# Fitting a nanobody to a Janibacter melonis MpsC family protein

The nanobody covers a helix and a neighboring strand on its target, the Na-translocating system protein MpsC family protein of Janibacter melonis. This surface mixes positive charges, leucine side chains and accessible backbone.

Target sequence: MSATTGDRPVPAPAHRASPRPLGEWKQEILRVYNQVNKEVAGLGVTRQRVHVEDDHLLVVATHHRLPALATITAADPSLGRRADVAVIDAGKALLRARLVDELGIGVLSVLKDYDPVAEVAATVVLLGAPLPVTGRGASRGPDDTVVGTPPMC

Starting nanobody: QVQLVESGGGLVQPGGSLRLSCAASGFIEDIYLMAWFRQAPGKEREGVSWLFVDDGSPTYVDSVKDRFTISRHNANNTVYLQMNMLKPEDTAIYYCAADPYLSNLNDPGSYRYWGQGTQVTVSS

This is the structural model for those sequences.
Amino acid sequence: MSATTGDRPVPAPAHRASPRPLGEWKQEILRVYNQVNKEVAGLGVTRQRVHVEDDHLLVVATHHRLPALATITAADPSLGRRADVAVIDAGKALLRARLVDELGIGVLSVLKDYDPVAEVAATVVLLGAPLPVTGRGASRGPDDTVVGTPPMC
Amino acid sequence: QVQLVESGGGLVQPGGSLRLSCAASGFIEDIYLMAWFRQAPGKEREGVSWLFVDDGSPTYVDSVKDRFTISRHNANNTVYLQMNMLKPEDTAIYYCAADPYLSNLNDPGSYRYWGQGTQVTVSS
């Protein structure tokens, strides 16, 4: 067994990816997240959102629970809970692998939970550094000078 | 319930420009994504451009990336598609779409709200 000593933490993984506009990052992350859910649960997400911050990605998604897990839970709630956790852990492992391998993202950790009643998942991907973003990724049109929120003092 | 109304379509010569508008009204506070799709005769509806409402970041299909610009006017909840250097292959009905979430960016079945469409014709 190899363990990190208490004296020196493992360095955070670096991004291997080239810079991209933020919208392209979001598009690729959403595609990968959906593919992972399809591979793990047989169905992709029903809905998802991604929020990108300097130190993490947050994905909020809905997807149907595997019907077999509902059947198992009805017969044996303890086994149902263990099966739900196993599906979550498989999803976290595959998501980490795909973000690293396909998108070149340096991942420190993946945190995830799934509420099987509401069919909602929240996933946080912790990053060692901000995603490399090019340009402004301008979201405003040339006409956005007409109205704005008043400045806060 | 959200209503989307497109405008700005028309007939233009190759190399010309058009600006499409999509005015959103109704219960819009949870909209996460606004998008433009297009459908040419005999083809499937395909995504063109997307705007992530939370941070205003845009993305585009490769064939329009250097020619089209999606933008938003915050106060009136209107999204624009500025289309420059138009080609005959851009001829299509252009649809505005919106959704509170998204499972697949380029899947029309993933979007809850649609406009009626506006015709863009690029012809000499």

Numbering is sequential along each chain and follows no antibody scheme. Initially, CDR2 faces the target helix around K26, CDR1 and CDR3 meet the strand around R49, and CDR2 and the framework also touch the target's C-terminal tail. All structures here are computed, so read every binding effect as a prediction rather than a measurement.

## CDR2 and its neighbors at the helix

The first mutant changes F to W at position 52 and D to Y at position 55. F52 rests against target G23, K26 and L30, and D55 forms a salt bridge with that lysine. Should this be considered a gain-of-binding mutant?

No, predicted binding falls sharply, and no reliable pose emerges. Crowding by larger rings or loss of the charge pair could be responsible.

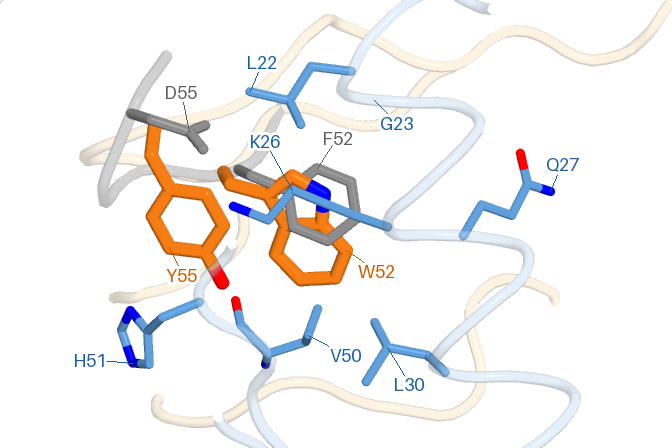
F52W and D55Y overlaid on the earlier pose near target G23, K26 and L30, with old side chains gray, new ones orange and target residues blue. Here and below, any dashes link polar atoms that lie close in one sampled model; only those that persist from model to model count as bonds in the text.

Now take Y to D at position 32 with D to Q at position 55. Y32 lies against target R49 and hydrogen-bonds to the V50 backbone, while D55 pairs with target K26. Does affinity go up or down?

Far down, by prediction, with no trustworthy placement. Glutamine is polar but uncharged, so the mutant may forfeit both a salt bridge and aromatic packing.

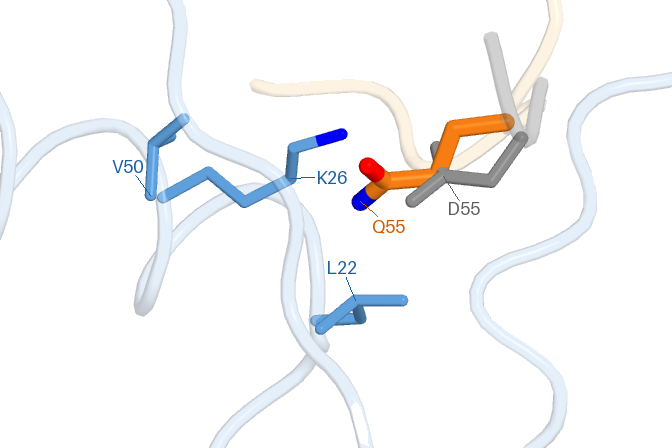
D55Q overlaid on the earlier pose beside target L22, K26 and V50.

Binder G56 makes a backbone-to-backbone hydrogen bond with target S139. Is G to D at position 56 affinity-enhancing, affinity-reducing or neutral?

It is predicted to enhance affinity and becomes the current lead. The pose shifts: D56 meets target V146, binder P58 gains target G148, and binder S71 stops packing against target R140. These exchanges along the tail do not clearly explain the gain.

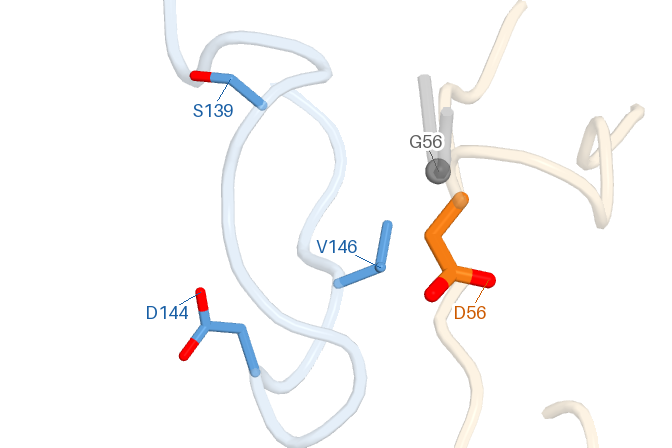
G56D with target S139, D144 and V146.

## CDR3 and CDR1 along the strand

Consider D to T at position 54 with S to R at position 103. D54 forms a salt bridge with target K26 and both touches and hydrogen-bonds to target H51. S103 touches target V45 and bonds through its backbone to target Q48. Does this mutant gain binding?

No, the expected loss is large, and its pose is uncertain. Removing an acid and adding an arginine probably suits this positively charged surface poorly.

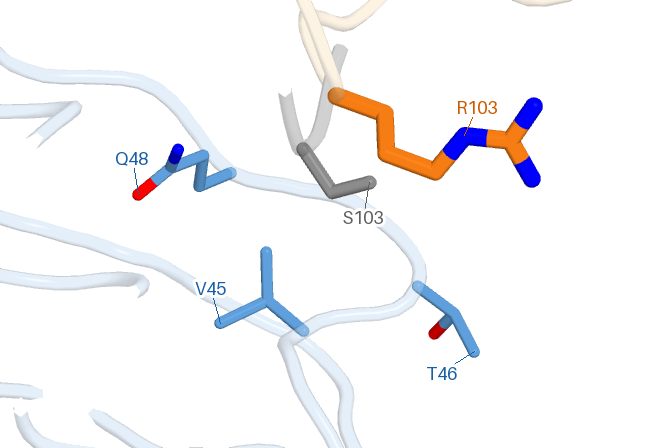
S103R with target V45, T46 and Q48.

In the current lead, D55 touches target L22 and pairs with target K26, while S103 meets target V45 and Q48. Which way do D to W at position 55 and S to N at position 103 push affinity?

Steeply down in the prediction, leaving no dependable pose. A bulky neutral ring cannot replace the salt bridge, though the asparagine may also contribute.

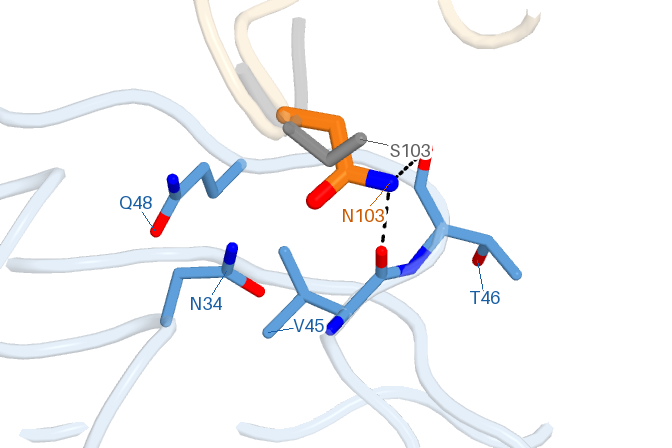
S103N with target N34, V45, T46 and Q48.

Next come Y to D at position 32 and T to N at position 59. Y32 lies against target R49 and V50, bonding to the latter's backbone. T59 touches target G23 and hydrogen-bonds to target Q27. How would you classify this mutant?

It is modeled as affinity-reducing. In a shifted pose, D32 forms a salt bridge with target R49, and N59 keeps its predecessor's contacts while touching target E24 and bonding to the G23 backbone. Binder D56 and P58 lose tail contacts. The new polar interactions may not repay the loss of the ring.

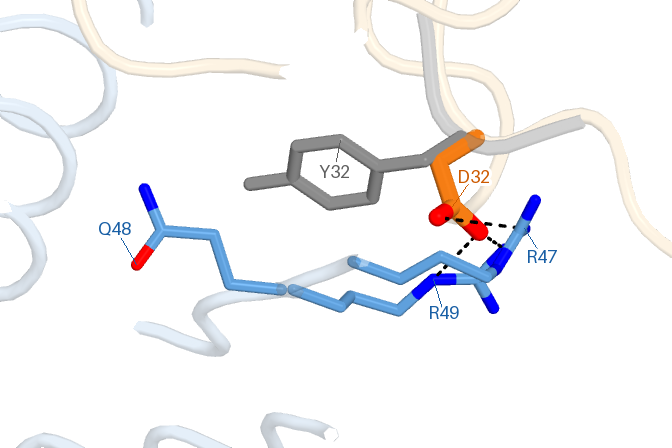
Y32D near target R47, Q48 and R49, with the old binder overlaid on the new pose.

Binder S57 rests against target L22, and S103 still contacts target V45 and Q48. Do S to D at position 57 and S to D at position 103 make a gain-of-binding mutant?

No, computed binding is much weaker, without a credible pose. Both charges would sit beside hydrophobic side chains, where shedding water is probably costly.

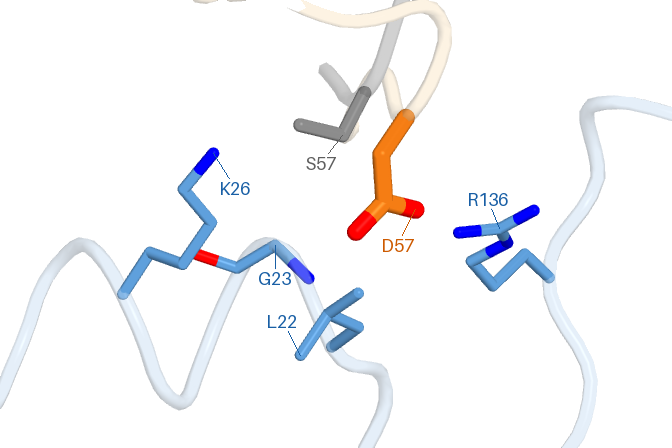
S57D with target L22, G23, K26 and R136.

Take Y to F at position 32 and L to I at position 102. Y32 contacts target R49 and V50, hydrogen-bonding to the V50 backbone, while L102 pairs backbone to backbone with target Q48. Is affinity pushed up or down?

Strongly up, the prediction says, and both mutations join G56D in the current lead. As the pose shifts, F32 loses the hydrogen bond but reaches target L30, and I102 keeps its backbone bond. Binder T59 adds packing with target Q27 and S103 a backbone bond to target N34, while D54 and D56 lose packing with target H51 and V146. Better seating of the loops is plausible, but neither mutation can take sole credit.

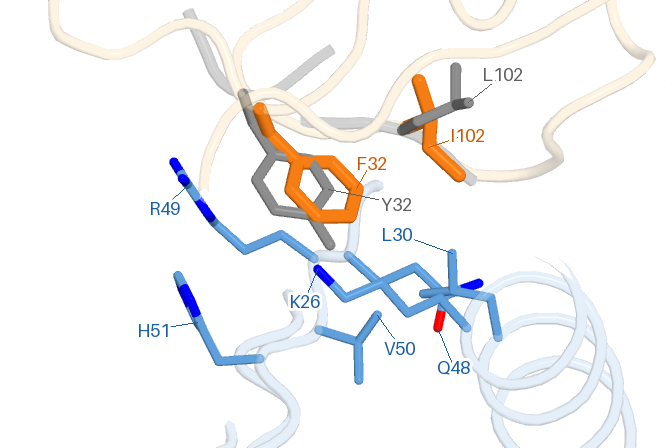
Y32F and L102I with target L30, Q48, R49 and V50.

Binder D55 pairs with target K26, and the backbone of P100 hydrogen-bonds to target R49. Together, are D to W at position 55 and P to Y at position 100 enhancing, reducing or neutral?

They greatly reduce predicted affinity, and the binder cannot be placed reliably. The missing acid is again a suspect, and losing proline may loosen CDR3.

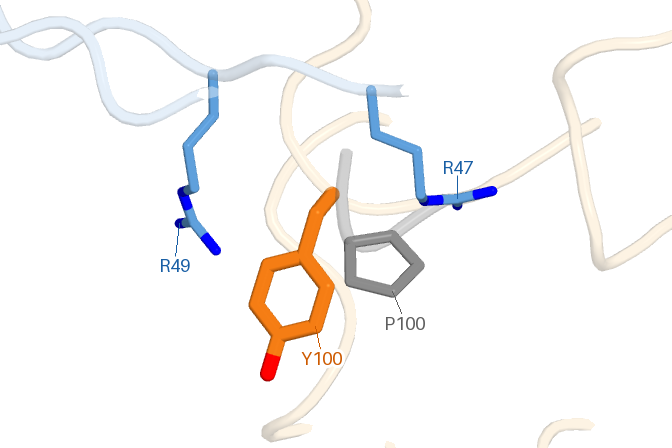
P100Y overlaid on the earlier pose beside target R47 and R49.

## The CDR1 edge and the CDR2 turn

This mutant changes F to W at position 27 and D to E at position 54. Binder F27 has no lasting target contact, whereas D54 engages target K26 and H51. Should we expect a gain of binding?

No, predicted binding is about the same, so the current lead stays. The pose moves, and W27 finds no steady partner. E54 preserves the salt bridge and hydrogen bond but approaches the like charge of target E53. Either acid seems able to serve here.

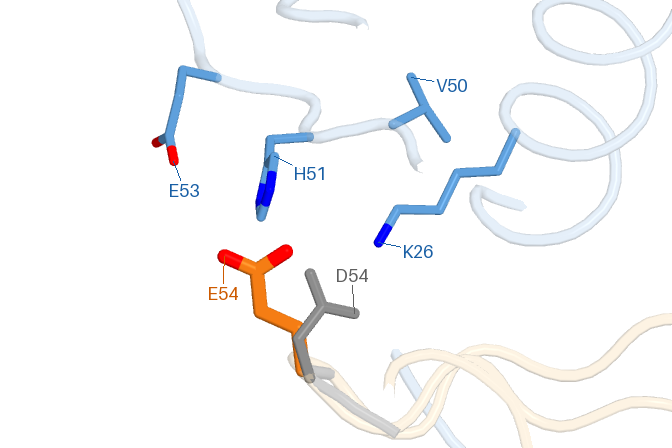
D54E with target K26, V50, H51 and E53.

Binder E29 makes no consistent target contact, and S57 touches target L22. Do E to R at position 29 and S to D at position 57 raise or lower affinity?

They lower modeled affinity greatly, with no convincing pose. Aspartate beside the leucine may again be unfavorable, although the charge reversal could matter too.

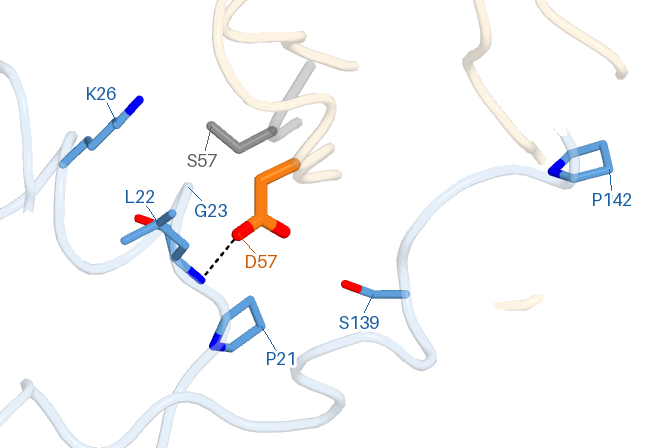
S57D with target P21, L22, G23 and K26.

Now change E to L at position 29 alone, replacing that same unpartnered glutamate. Which class does this mutant belong to?

Affinity-reducing, by prediction. L29 also lacks a steady contact, the pose shifts, and binder S103 leaves target V45. Direct contacts at position 29 do not explain the loss, which may reflect loop shape or overall charge.

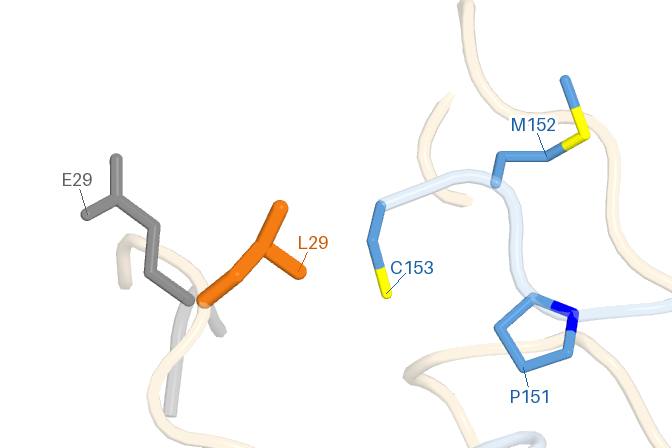
E29L with target P151, M152 and C153.

## Side chains across the helix and strand

Consider P to T at position 58 with Y to W at position 101. P58 only grazes target G23 and E24, while Y101 lies across target R47, Q48, R49 and V60. Is this a gain-of-binding mutant?

Yes, it gains predicted binding and becomes the current lead. Both new residues keep the same neighbors in a shifted pose. Binder D54 regains packing with target H51, though F32 leaves target L30 and D99 loses its salt bridge with target R47. The broader ring may cover the arginine side chains better, but a contribution from T58 cannot be excluded.

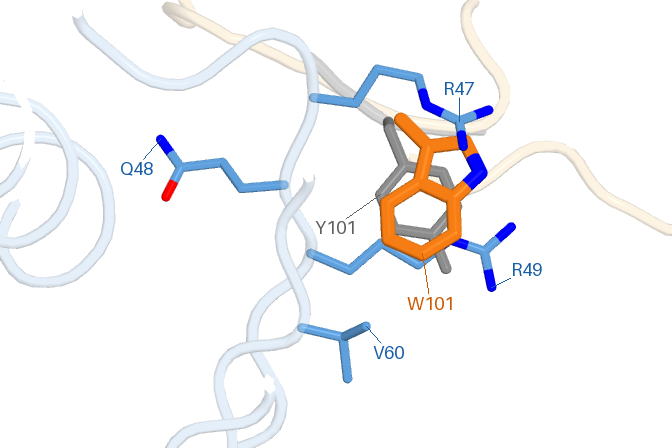
Y101W with target R47, Q48, R49 and V60.

Binder F32 now touches target R49 and V50, and S103 offers only a backbone bond to target Q48. Where do F to Y at position 32 and S to V at position 103 move affinity?

Up, according to the prediction, and both enter the current lead. Y32 restores the bond to the target V50 backbone. V103 keeps its own backbone bond and rests against target T46. Binder I102 gains packing with target L30 and Q48, and N104 bonds to target N34. Valine favors extended backbones and may settle CDR3 along the strand, though its effect is not separated from the tyrosine's.

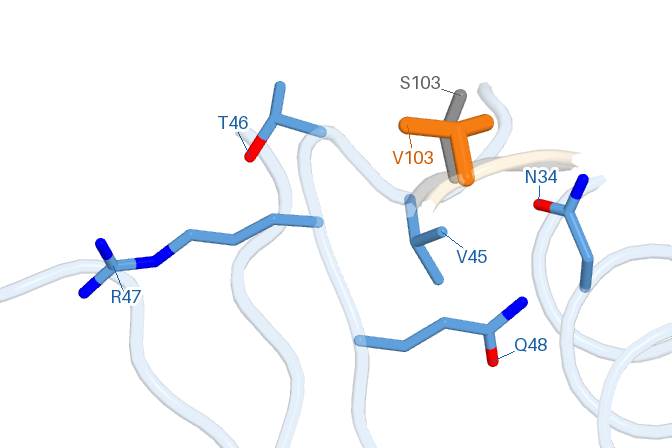
S103V with target N34, V45, T46, R47 and Q48.

Take T to S at position 59 and L to M at position 105. T59 touches target G23, E24 and Q27, hydrogen-bonding to the glutamine, which binder L105 also touches. Is the mutant enhancing, reducing or neutral?

It is predicted to be roughly neutral and is not kept. S59 retains the hydrogen bond but packs only against target E24, and M105 still meets target Q27. In the shifted pose, binder I102 loses packing with target Q48 and N104 its bond to target N34. This patch appears to tolerate conservative changes.

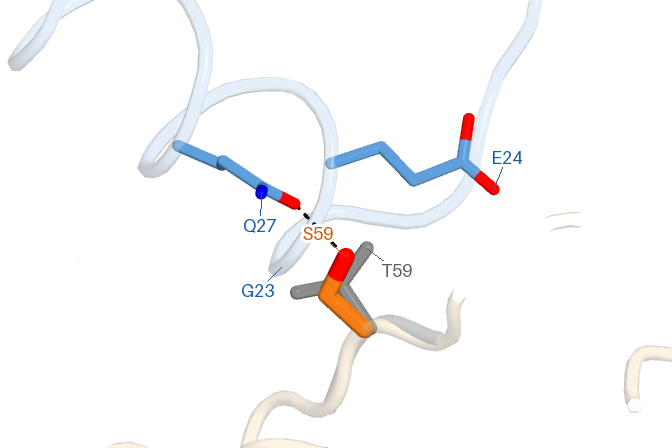
T59S near target G23, E24 and Q27, with the old binder overlaid on the new pose.

Binder Y32 contacts target R49 and the V50 backbone, and D55 pairs with target K26. Do Y to D at position 32 and D to G at position 55 bring a gain of binding?

No, expected binding drops heavily, with no reliable pose. Removing the ring and the charge pair probably weakens the hold on strand and helix together.

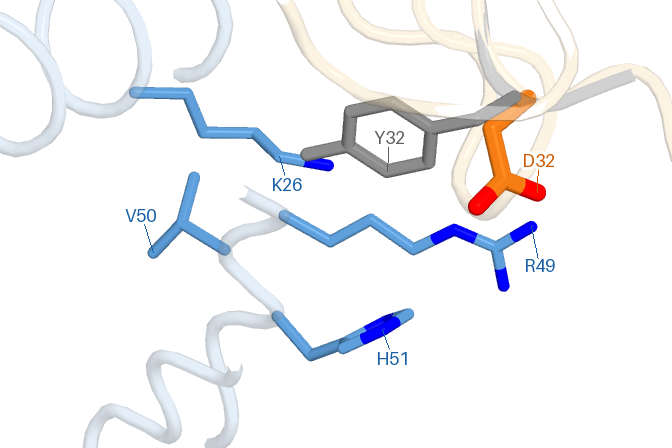
Y32D overlaid on the earlier pose near target K26, R49, V50 and H51.

## The whole interface

The best design carries G56D, P58T, Y101W, L102I and S103V, with position 32 back to tyrosine. It is predicted to bind far better than the start, through a confidently modeled interface that no longer includes the target's tail.

Final nanobody: QVQLVESGGGLVQPGGSLRLSCAASGFIEDIYLMAWFRQAPGKEREGVSWLFVDDDSTTYVDSVKDRFTISRHNANNTVYLQMNMLKPEDTAIYYCAADPWIVNLNDPGSYRYWGQGTQVTVSS

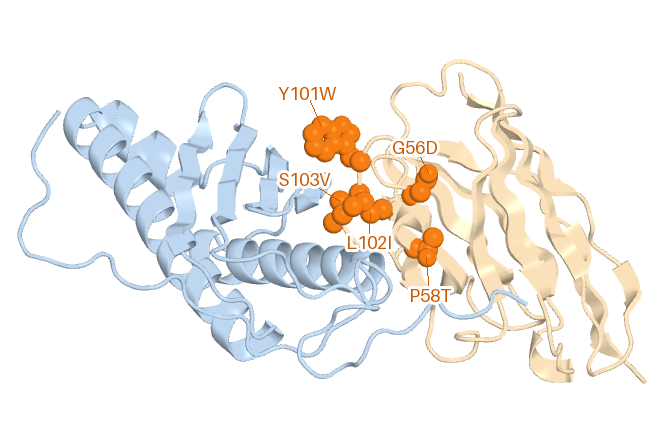
The final complex, with the target pale blue, the binder pale orange and side chains that differ from the start as orange spheres.

Along the strand, the predictions favor an aromatic residue at binder position 32 against target R49, and a broad ring at 101 over target R47 to R49 and V60. Branched hydrophobic residues at binder 102 and 103 cover target L30 and T46 while their backbones bond to target Q48. These preferences all come from paired mutations.

At the helix, they favor acids at binder 54 and 55 for target K26, with F52 retained against target L30. A small neutral residue at binder 57 suits target L22, and a hydroxyl at binder 59 and a hydrophobic side chain at 105 suit target Q27.

The predictions discourage replacing binder D55, since every such mutant fares much worse, although each carries a second mutation. With the same caveat, they disfavor aspartate at binder 32 or 57 and charged residues or asparagine at 103. They also favor keeping binder E29, even though it has no steady contact with the target.